# Antibody side chains at a charged helical surface of NusA

A surface that mixes acidic, basic and aliphatic side chains poses a chemical problem: a binder must cover the nonpolar groups without leaving nearby charges stripped of water and unpaired. The target here, the probable transcription termination protein NusA of Halococcus morrhuae, presents such a surface, largely helical, to an antibody Fv.

Target sequence: MRVTLSDTALRHIALFEDVTGASAVDCLVDDDRVCFLVATGEMSDAIGPDGTTVEQVEERLDKRVSLVENADTAELFVANALAPAVVHNVTISENASTVAYAEVDRADTGVAIGRDGETIETARRLAERQFDIDDIELA

Starting Fv: VH: EVQLVQSGAEVKKPGSSVKVSCKASGYTFSRYNIGWVRQAPGQGLEWMGIITPILGITVYAQKFQGRVTITADESTTTAYMELSGLTSDDTAVYYCAREDFGSGFDYWGQGTTVTVSS VL: EIVLTQSPDFQSVTPKEKVTITCRASQHIGGYLHWYQQKPDQPPKLLIKYADYSISGVPSRFSGSGSGTDFTLTINGLEAEDAGTYYCQQAYETPYTFGPGTKVDIK

Backbone model:
Amino acid sequence: MRVTLSDTALRHIALFEDVTGASAVDCLVDDDRVCFLVATGEMSDAIGPDGTTVEQVEERLDKRVSLVENADTAELFVANALAPAVVHNVTISENASTVAYAEVDRADTGVAIGRDGETIETARRLAERQFDIDDIELA
Amino acid sequence: EVQLVQSGAEVKKPGSSVKVSCKASGYTFSRYNIGWVRQAPGQGLEWMGIITPILGITVYAQKFQGRVTITADESTTTAYMELSGLTSDDTAVYYCAREDFGSGFDYWGQGTTVTVSS
Amino acid sequence: EIVLTQSPDFQSVTPKEKVTITCRASQHIGGYLHWYQQKPDQPPKLLIKYADYSISGVPSRFSGSGSGTDFTLTINGLEAEDAGTYYCQQAYETPYTFGPGTKVDIK
Repeated sequence: MRVTLSDTALRHIALFEDVTGASAVDCLVDDDRVCFLVATGEMSDAIGPDGTTVEQVEERLDKRVSLVENADTAELFVANALAPAVVHNVTISENASTVAYAEVDRADTGVAIGRDGETIETARRLAERQFDIDDIELA
Repeated sequence: EVQLVQSGAEVKKPGSSVKVSCKASGYTFSRYNIGWVRQAPGQGLEWMGIITPILGITVYAQKFQGRVTITADESTTTAYMELSGLTSDDTAVYYCAREDFGSGFDYWGQGTTVTVSS
Repeated sequence: EIVLTQSPDFQSVTPKEKVTITCRASQHIGGYLHWYQQKPDQPPKLLIKYADYSISGVPSRFSGSGSGTDFTLTINGLEAEDAGTYYCQQAYETPYTFGPGTKVDIK
């Protein structure tokens, strides 16, 4: 119970779990998109063969869906949230604020940011909720 | 084996109240919601309200707002629906049913017949 | 509250024929539409969830389709045991609501 889930989030999670058979531990719901934080080791069930299972979730929700795999440590969590970008290392700095510095392969900086910054912004929101991380910087 | 077992049939006078119980077994009580649905003789299904233990809230259909109270007791895994100010229009079979935040009512109680007559 | 309508109110159908029941919502509800079957003197039974997701143990002759405001339940090859009343229900937002029902009889 580290994170409080809203009625809207619980509705999306219930549909996601019914359709995919995978578990979600968190959910970020926006007007046109939703992100599920998938239980560790369950990403393949969530995605399905050739992505067909997650596509069924998108159709029923009428929203774009993204998936992030949960992790037990902040460093691995941040790396997972920036997937499929190759992340070489994550360093957590705790001064006036808590900042994660992600060393992303130079060819993957655009992937880590995502279209309109959606990937990095989603990663920031999840990291704040799950680990109290104030920001993620790409290095 | 999920089961919802309701209290027995009741005959009530106009103006009184009725309280129907719904004993749940076979699952973790607080992880699911309990809704109440009624059906007047020869009529369709009418959703009355739902209790959501995870959120700690109860939602009622507008038609019943102010007359219905839905509660749950986790220690006895029992939900209750109380309807006050009964009229002959409240004669119906009352069902409890389980769901998980919009997933559909997958298990139903056997129904409780409430008859309101003068 | 979201209003659901169903069509037709009643059908009398020869066994093995196709039954089609429609449900229309007063606003867009995405895919948050469920279908129930109710036989006389029994509680309703969930048949289809989320417009078209089949429930384990429900015969394959039952299928659902639709999204947004227009939904359809199809029984492809009606059996005698399928006689009963069919209800749609929206679960897009509370308060939930049911359609008025469609009664299906065997001719």

All structures and binding outcomes are computed predictions, untested by experiment. Numbering is sequential along each chain. Binder residues carry VH or VL, and unprefixed residues belong to the target. Each design is made from and compared with the running best, initially the starting Fv.

## VL Y50F

VL Tyr50, in CDR-L2, lies against Leu15 and Asp18 and hydrogen-bonds to the latter. If we introduce VL Y50F, the prediction is looser binding, so the starting Fv is retained. The binder adopts a different pose, with VL Phe50 against Val29, Asp30 and Asp31. The hydroxyl may help to orient this starting interface.

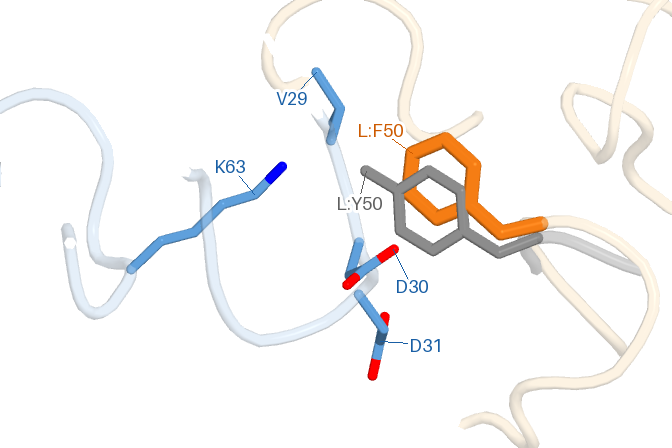
VL Y50F with the old binder laid onto the new pose, showing the old side chain in gray, the new in orange, and target Val29, Asp30, Asp31 and Lys63 in blue. These views use one predicted model apiece and draw its polar contacts as dashes; the discussion ignores those that don't recur across predictions.

## VL Y50F, D52N and T94G

VL Y50F now accompanies edits to VL Asp52, which forms a salt bridge with Arg60, and VL Thr94, which grazes Arg11 from CDR-L3. The combination seems to hurt predicted binding severely and is dropped. No reliable pose emerges. Losing polar links to both Asp18 and Arg60 is a plausible cause, but the edits cannot be separated.

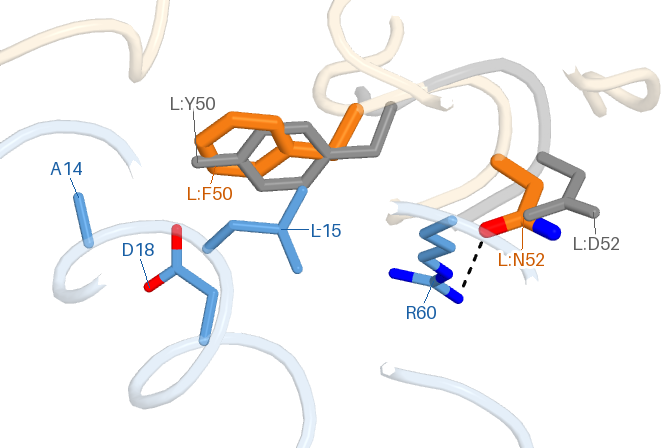
VL Y50F and D52N with target Ala14, Leu15, Asp18 and Arg60.

## VH I50Y and VL H28R

Neither VH Ile50 in CDR-H2 nor VL His28 in CDR-L1 makes a lasting target contact. This variant's modelled grip is tighter than before, and it becomes the running best. VL Arg28 forms a salt bridge with Asp62, while VH Tyr50 brushes Asp7 and Arg11. VL Tyr32 gains packing against His12, although VL Tyr53 and VL Tyr96 lose hydrogen bonds. Arginine's reach to an acidic loop may explain the gain, though either edit could contribute.

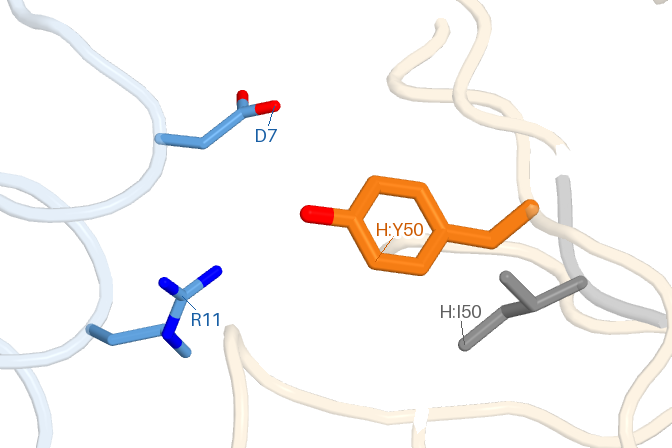
VH I50Y with target Asp7 and Arg11.

## VL R28Y and A91N

These edits replace VL Arg28, the partner of Asp62, and VL Ala91, which lightly touches Arg11 from CDR-L3. Per the model, the pair probably lowers affinity sharply, and neither edit is kept. The binder cannot be placed with any certainty, so contacts offer no explanation. Lost charge pairing and crowding near Arg11 are both possible.

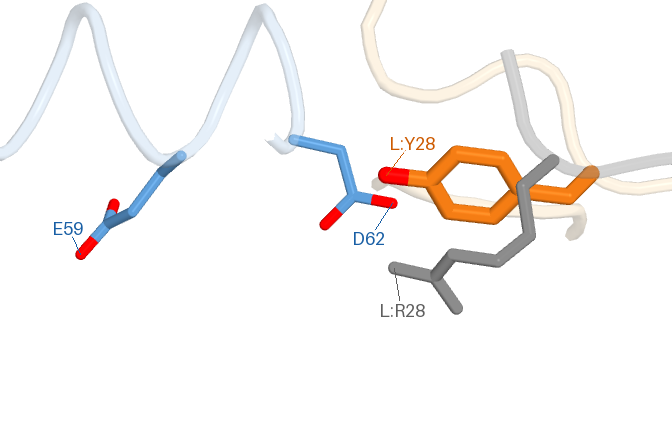
VL R28Y with target Glu59 and Asp62.

## VL K49H

VL Lys49 is a framework residue that forms a salt bridge with Asp18. For VL K49H, the predicted call is reduced binding, so lysine stays. The histidine scarcely reaches Asp18, and VH Phe101 and VL Tyr96 lose their packing against Arg11. Shorter and mostly neutral, histidine is probably a poorer partner for the carboxylate.

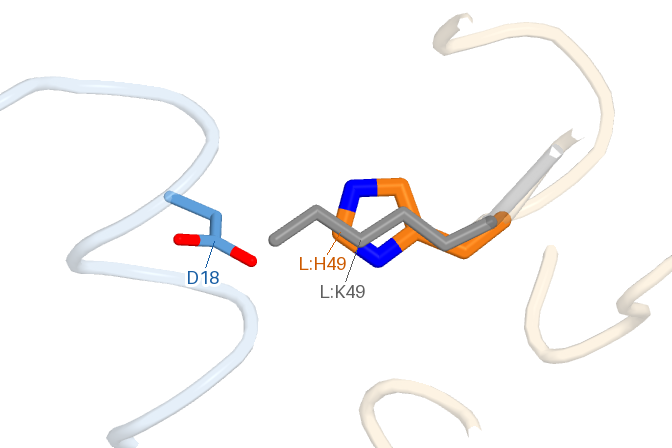
VL K49H with target Asp18.

## VL R28S and T94D

VL Arg28 pairs with Asp62, and VL Thr94 sits at the fringe of Arg11. If we introduce VL R28S and T94D, we can expect much looser binding, and the running best stands. VL Ser28 hardly contacts Asp62. VL Asp94 gains a salt bridge with Arg11 but lies close to Asp7. That repulsion and the lost Asp62 pairing may together outweigh the new bridge.

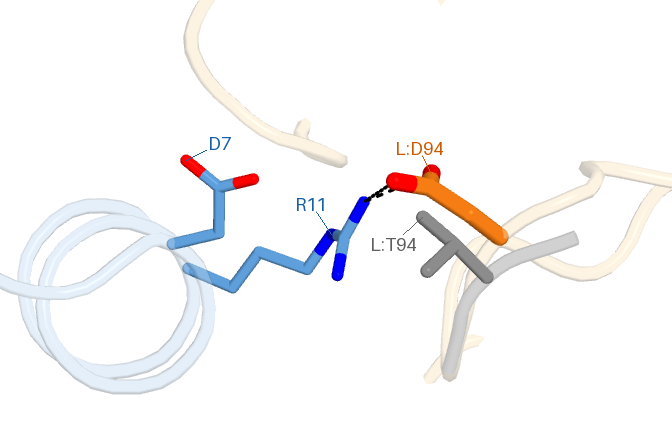
VL T94D with target Asp7 and Arg11.

## VH T52I and VL A91S

VH Thr52, in CDR-H2, has only marginal contact with Asp7, as does VL Ala91 with Arg11. Together, VH T52I and VL A91S seem to help predicted binding, and both are carried forward. VH Ile52 skims Asp7 and Leu10, and VL Ser91 makes a backbone hydrogen bond to Arg11. Alanine made that bond in the starting Fv, so any benefit from serine may lie in supporting the loop's conformation.

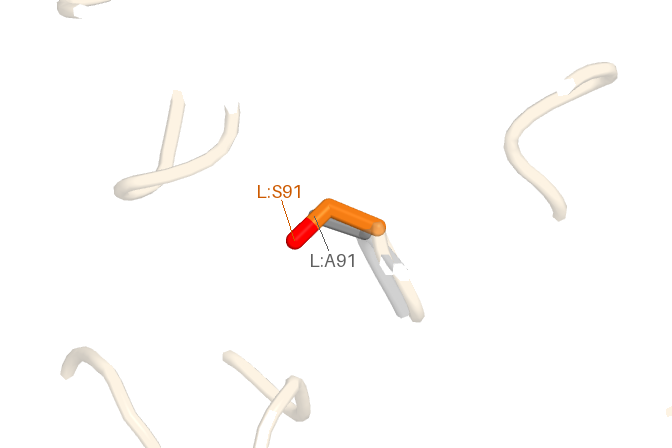
VL A91S, with no target residue close enough to be drawn.

## VH I57R and D100Y

VH Ile57, in CDR-H2, has no persistent target contact, and VH Asp100, in CDR-H3, just reaches Ala14. With VH I57R and D100Y, the computed grip is tighter than before, giving a new running best. VH Arg57 forms a salt bridge with Asp7, and VH Tyr100 rests on Ala14. Both edits make the binder less negative, which plausibly suits a helix bearing Asp7, Glu17 and Asp18.

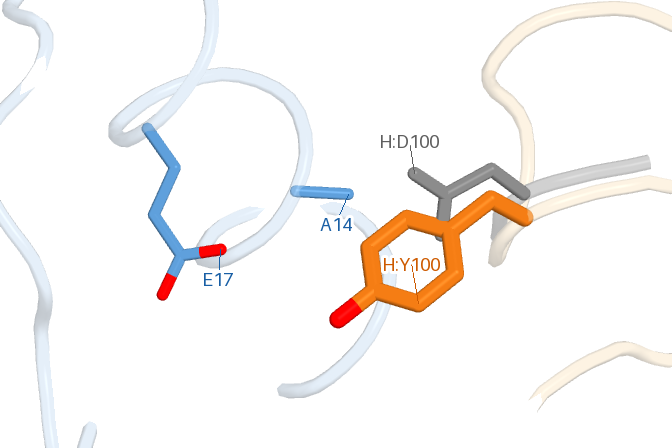
VH D100Y with target Ala14 and Glu17.

## VH Y100S and S103H

Within CDR-H3, VH Tyr100 covers Ala14 and VH Ser103 grazes Asp18. Per the model, VH Y100S with S103H probably lowers affinity greatly, and the pair is discarded. VH Ser100 retains little contact with Ala14. VH His103 packs against Ala14 and Asp18, hydrogen-bonding to the former's backbone and to the latter, while VL Tyr53 loses its packing against Asp18 and Val19. Histidine may therefore gain contacts at a neighbour's expense, although the smaller VH Ser100 could also be responsible.

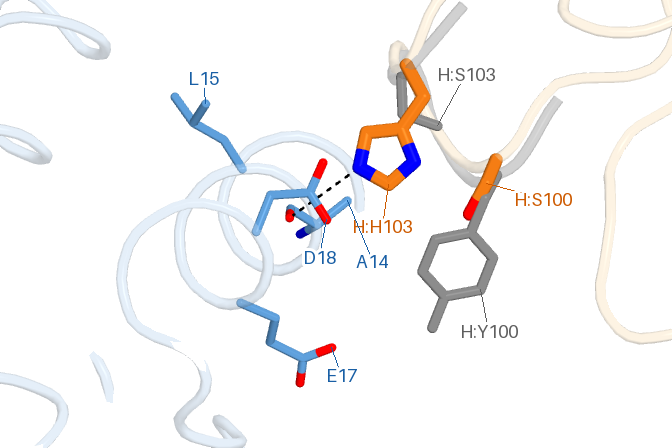
VH S103H and Y100S with target Ala14, Leu15, Glu17 and Asp18.

## VL G31N and D52W

Both positions hold Arg60, VL Gly31 in CDR-L1 through a hydrogen bond between backbones and VL Asp52 through its salt bridge. The predicted call for these edits is greatly reduced binding, so neither is adopted. The model settles on no dependable pose. Replacing a carboxylate with a bulky indole may leave Arg60 both unpaired and crowded, but no contacts confirm this.

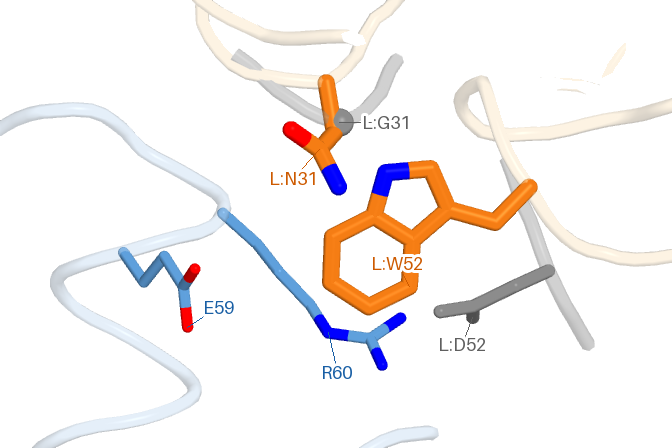
VL G31N and D52W with target Glu59 and Arg60.

## VL G31I and Y53K

VL Gly31 bonds to the Arg60 backbone, while VL Tyr53, in CDR-L2, spans Asp18, Val19 and Arg60. If we introduce VL G31I and Y53K, modelled binding is looser, and the running best is unchanged. VL Ile31 keeps the backbone bond and adds packing against Leu15 and Arg60. VL Lys53 pairs with Asp18, and VL Tyr50 loses its backbone hydrogen bond to Arg60. Another charge at Asp18, already served by VL Lys49, may not repay the loss of the broad ring.

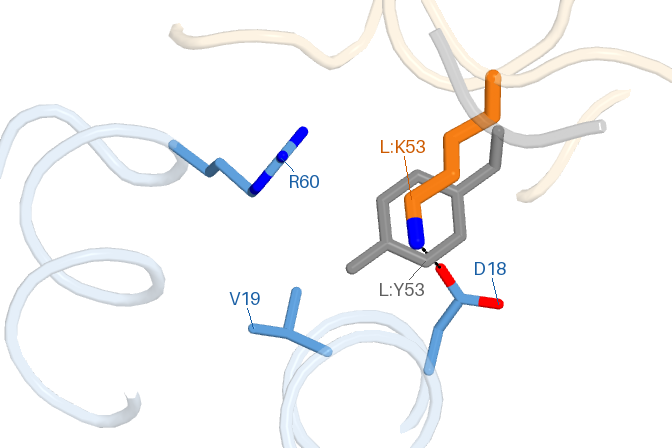
VL Y53K with target Asp18, Val19 and Arg60.

## VH V59Q and VL G31S

VH Val59, in CDR-H2, only brushes Asp7, and VL Gly31 meets Arg60 through its backbone. The two edits seem to help predicted binding, and both enter the running best. VH Gln59 packs against Asp7 and hydrogen-bonds to it, while VL Ser31 keeps the backbone bond and adds packing against Arg60. VH Tyr50 also settles against Asp7 and VH Arg57 bonds to the Leu5 backbone, though some packing elsewhere is lost. A fuller polar enclosure of Asp7 is a likely contributor, but neither edit is tested alone.

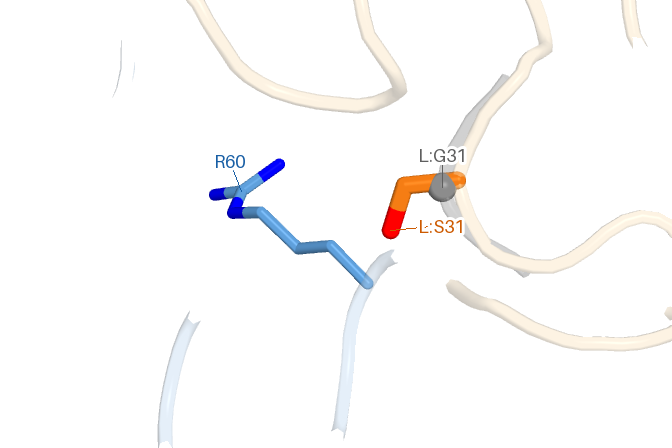
VL G31S with target Arg60.

## VH Y100K

This edit replaces the ring resting on Ala14 with a flexible cation. The variant's predicted grip is about as tight as before, and tyrosine is retained. VH Lys100 only skirts Ala14 and Glu17. Packing around Asp7 diminishes, while VH Ile54 and VH Leu55 reach Met1 and VH Phe101 regains Arg11. These shifts may offset each other, and the ring appears dispensable.

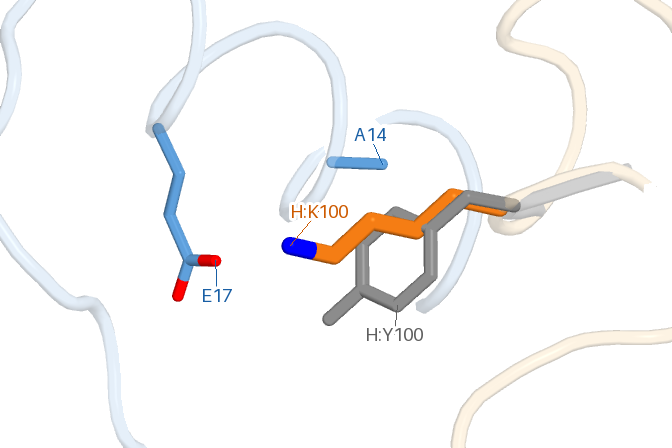
VH Y100K with target Ala14 and Glu17.

## VH Y50N and VL Y50F

VH Tyr50 now hydrogen-bonds to Asp7 and Arg11, while VL Tyr50 lies against Leu15 and Asp18 and makes a backbone hydrogen bond to Arg60. Per the model, editing both probably lowers affinity, so the tyrosines stay. VH Asn50 loses steady contact with the target, and VH Arg57 releases Asp7 and Leu5. VL Phe50 preserves its predecessor's contacts and adds Ala14. This points to the VH edit, although VL Y50F alone is also unfavorable in the starting Fv.

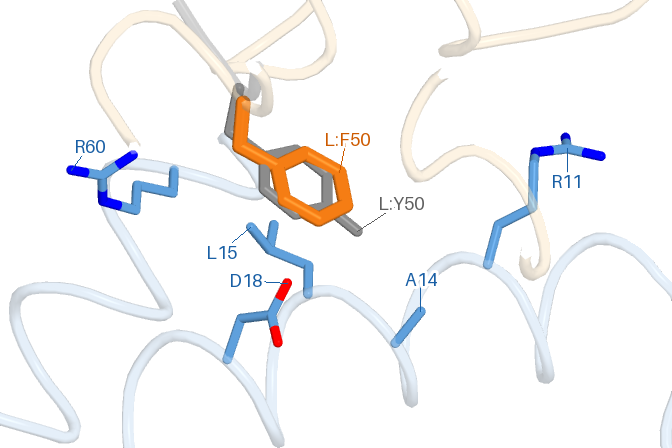
VL Y50F with target Arg11, Ala14, Leu15, Asp18 and Arg60.

## The overall best and what the predictions favor

The best design combines VH I50Y, T52I, I57R, V59Q and D100Y with VL H28R, G31S and A91S. It ranks far above the start in predicted binding, and its interface is modelled with confidence.

Final Fv: VH: EVQLVQSGAEVKKPGSSVKVSCKASGYTFSRYNIGWVRQAPGQGLEWMGYIIPILGRTQYAQKFQGRVTITADESTTTAYMELSGLTSDDTAVYYCAREYFGSGFDYWGQGTTVTVSS VL: EIVLTQSPDFQSVTPKEKVTITCRASQRIGSYLHWYQQKPDQPPKLLIKYADYSISGVPSRFSGSGSGTDFTLTINGLEAEDAGTYYCQQSYETPYTFGPGTKVDIK

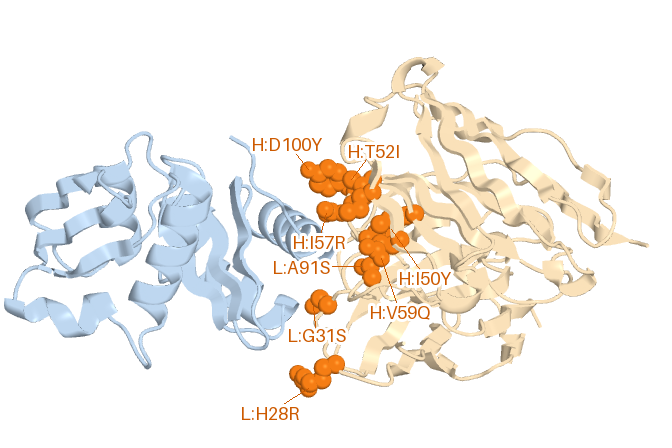
The final complex, with the target in pale blue, the binder in pale orange and side chains that differ from the start as orange spheres.

The predictions favor complementary charges across the site: VH Arg57 for Asp7, VL Lys49 for Asp18, VL Arg28 for Asp62 and VL Asp52 for Arg60. Asp7 also suits the long hydrogen-bonding side chains of VH Tyr50 and VH Gln59, while the CDR-L3 backbone holds Arg11. Aromatic rings supply much of the packing, with VH Phe101 on Leu10, VL Tyr32 and VL Tyr50 on Leu15, and VL Tyr53 across Asp18 and Arg60. Serine suits VL positions 31 and 91, and VH position 100 accepts tyrosine or lysine.

Most of these preferences rest on combined edits and remain inferences. Within that limit, the predictions argue against removing established salt bridges, placing an acid beside Asp7, or trading the tyrosines at VH position 50 and VL positions 50 and 53, even when the replacement makes contacts of its own.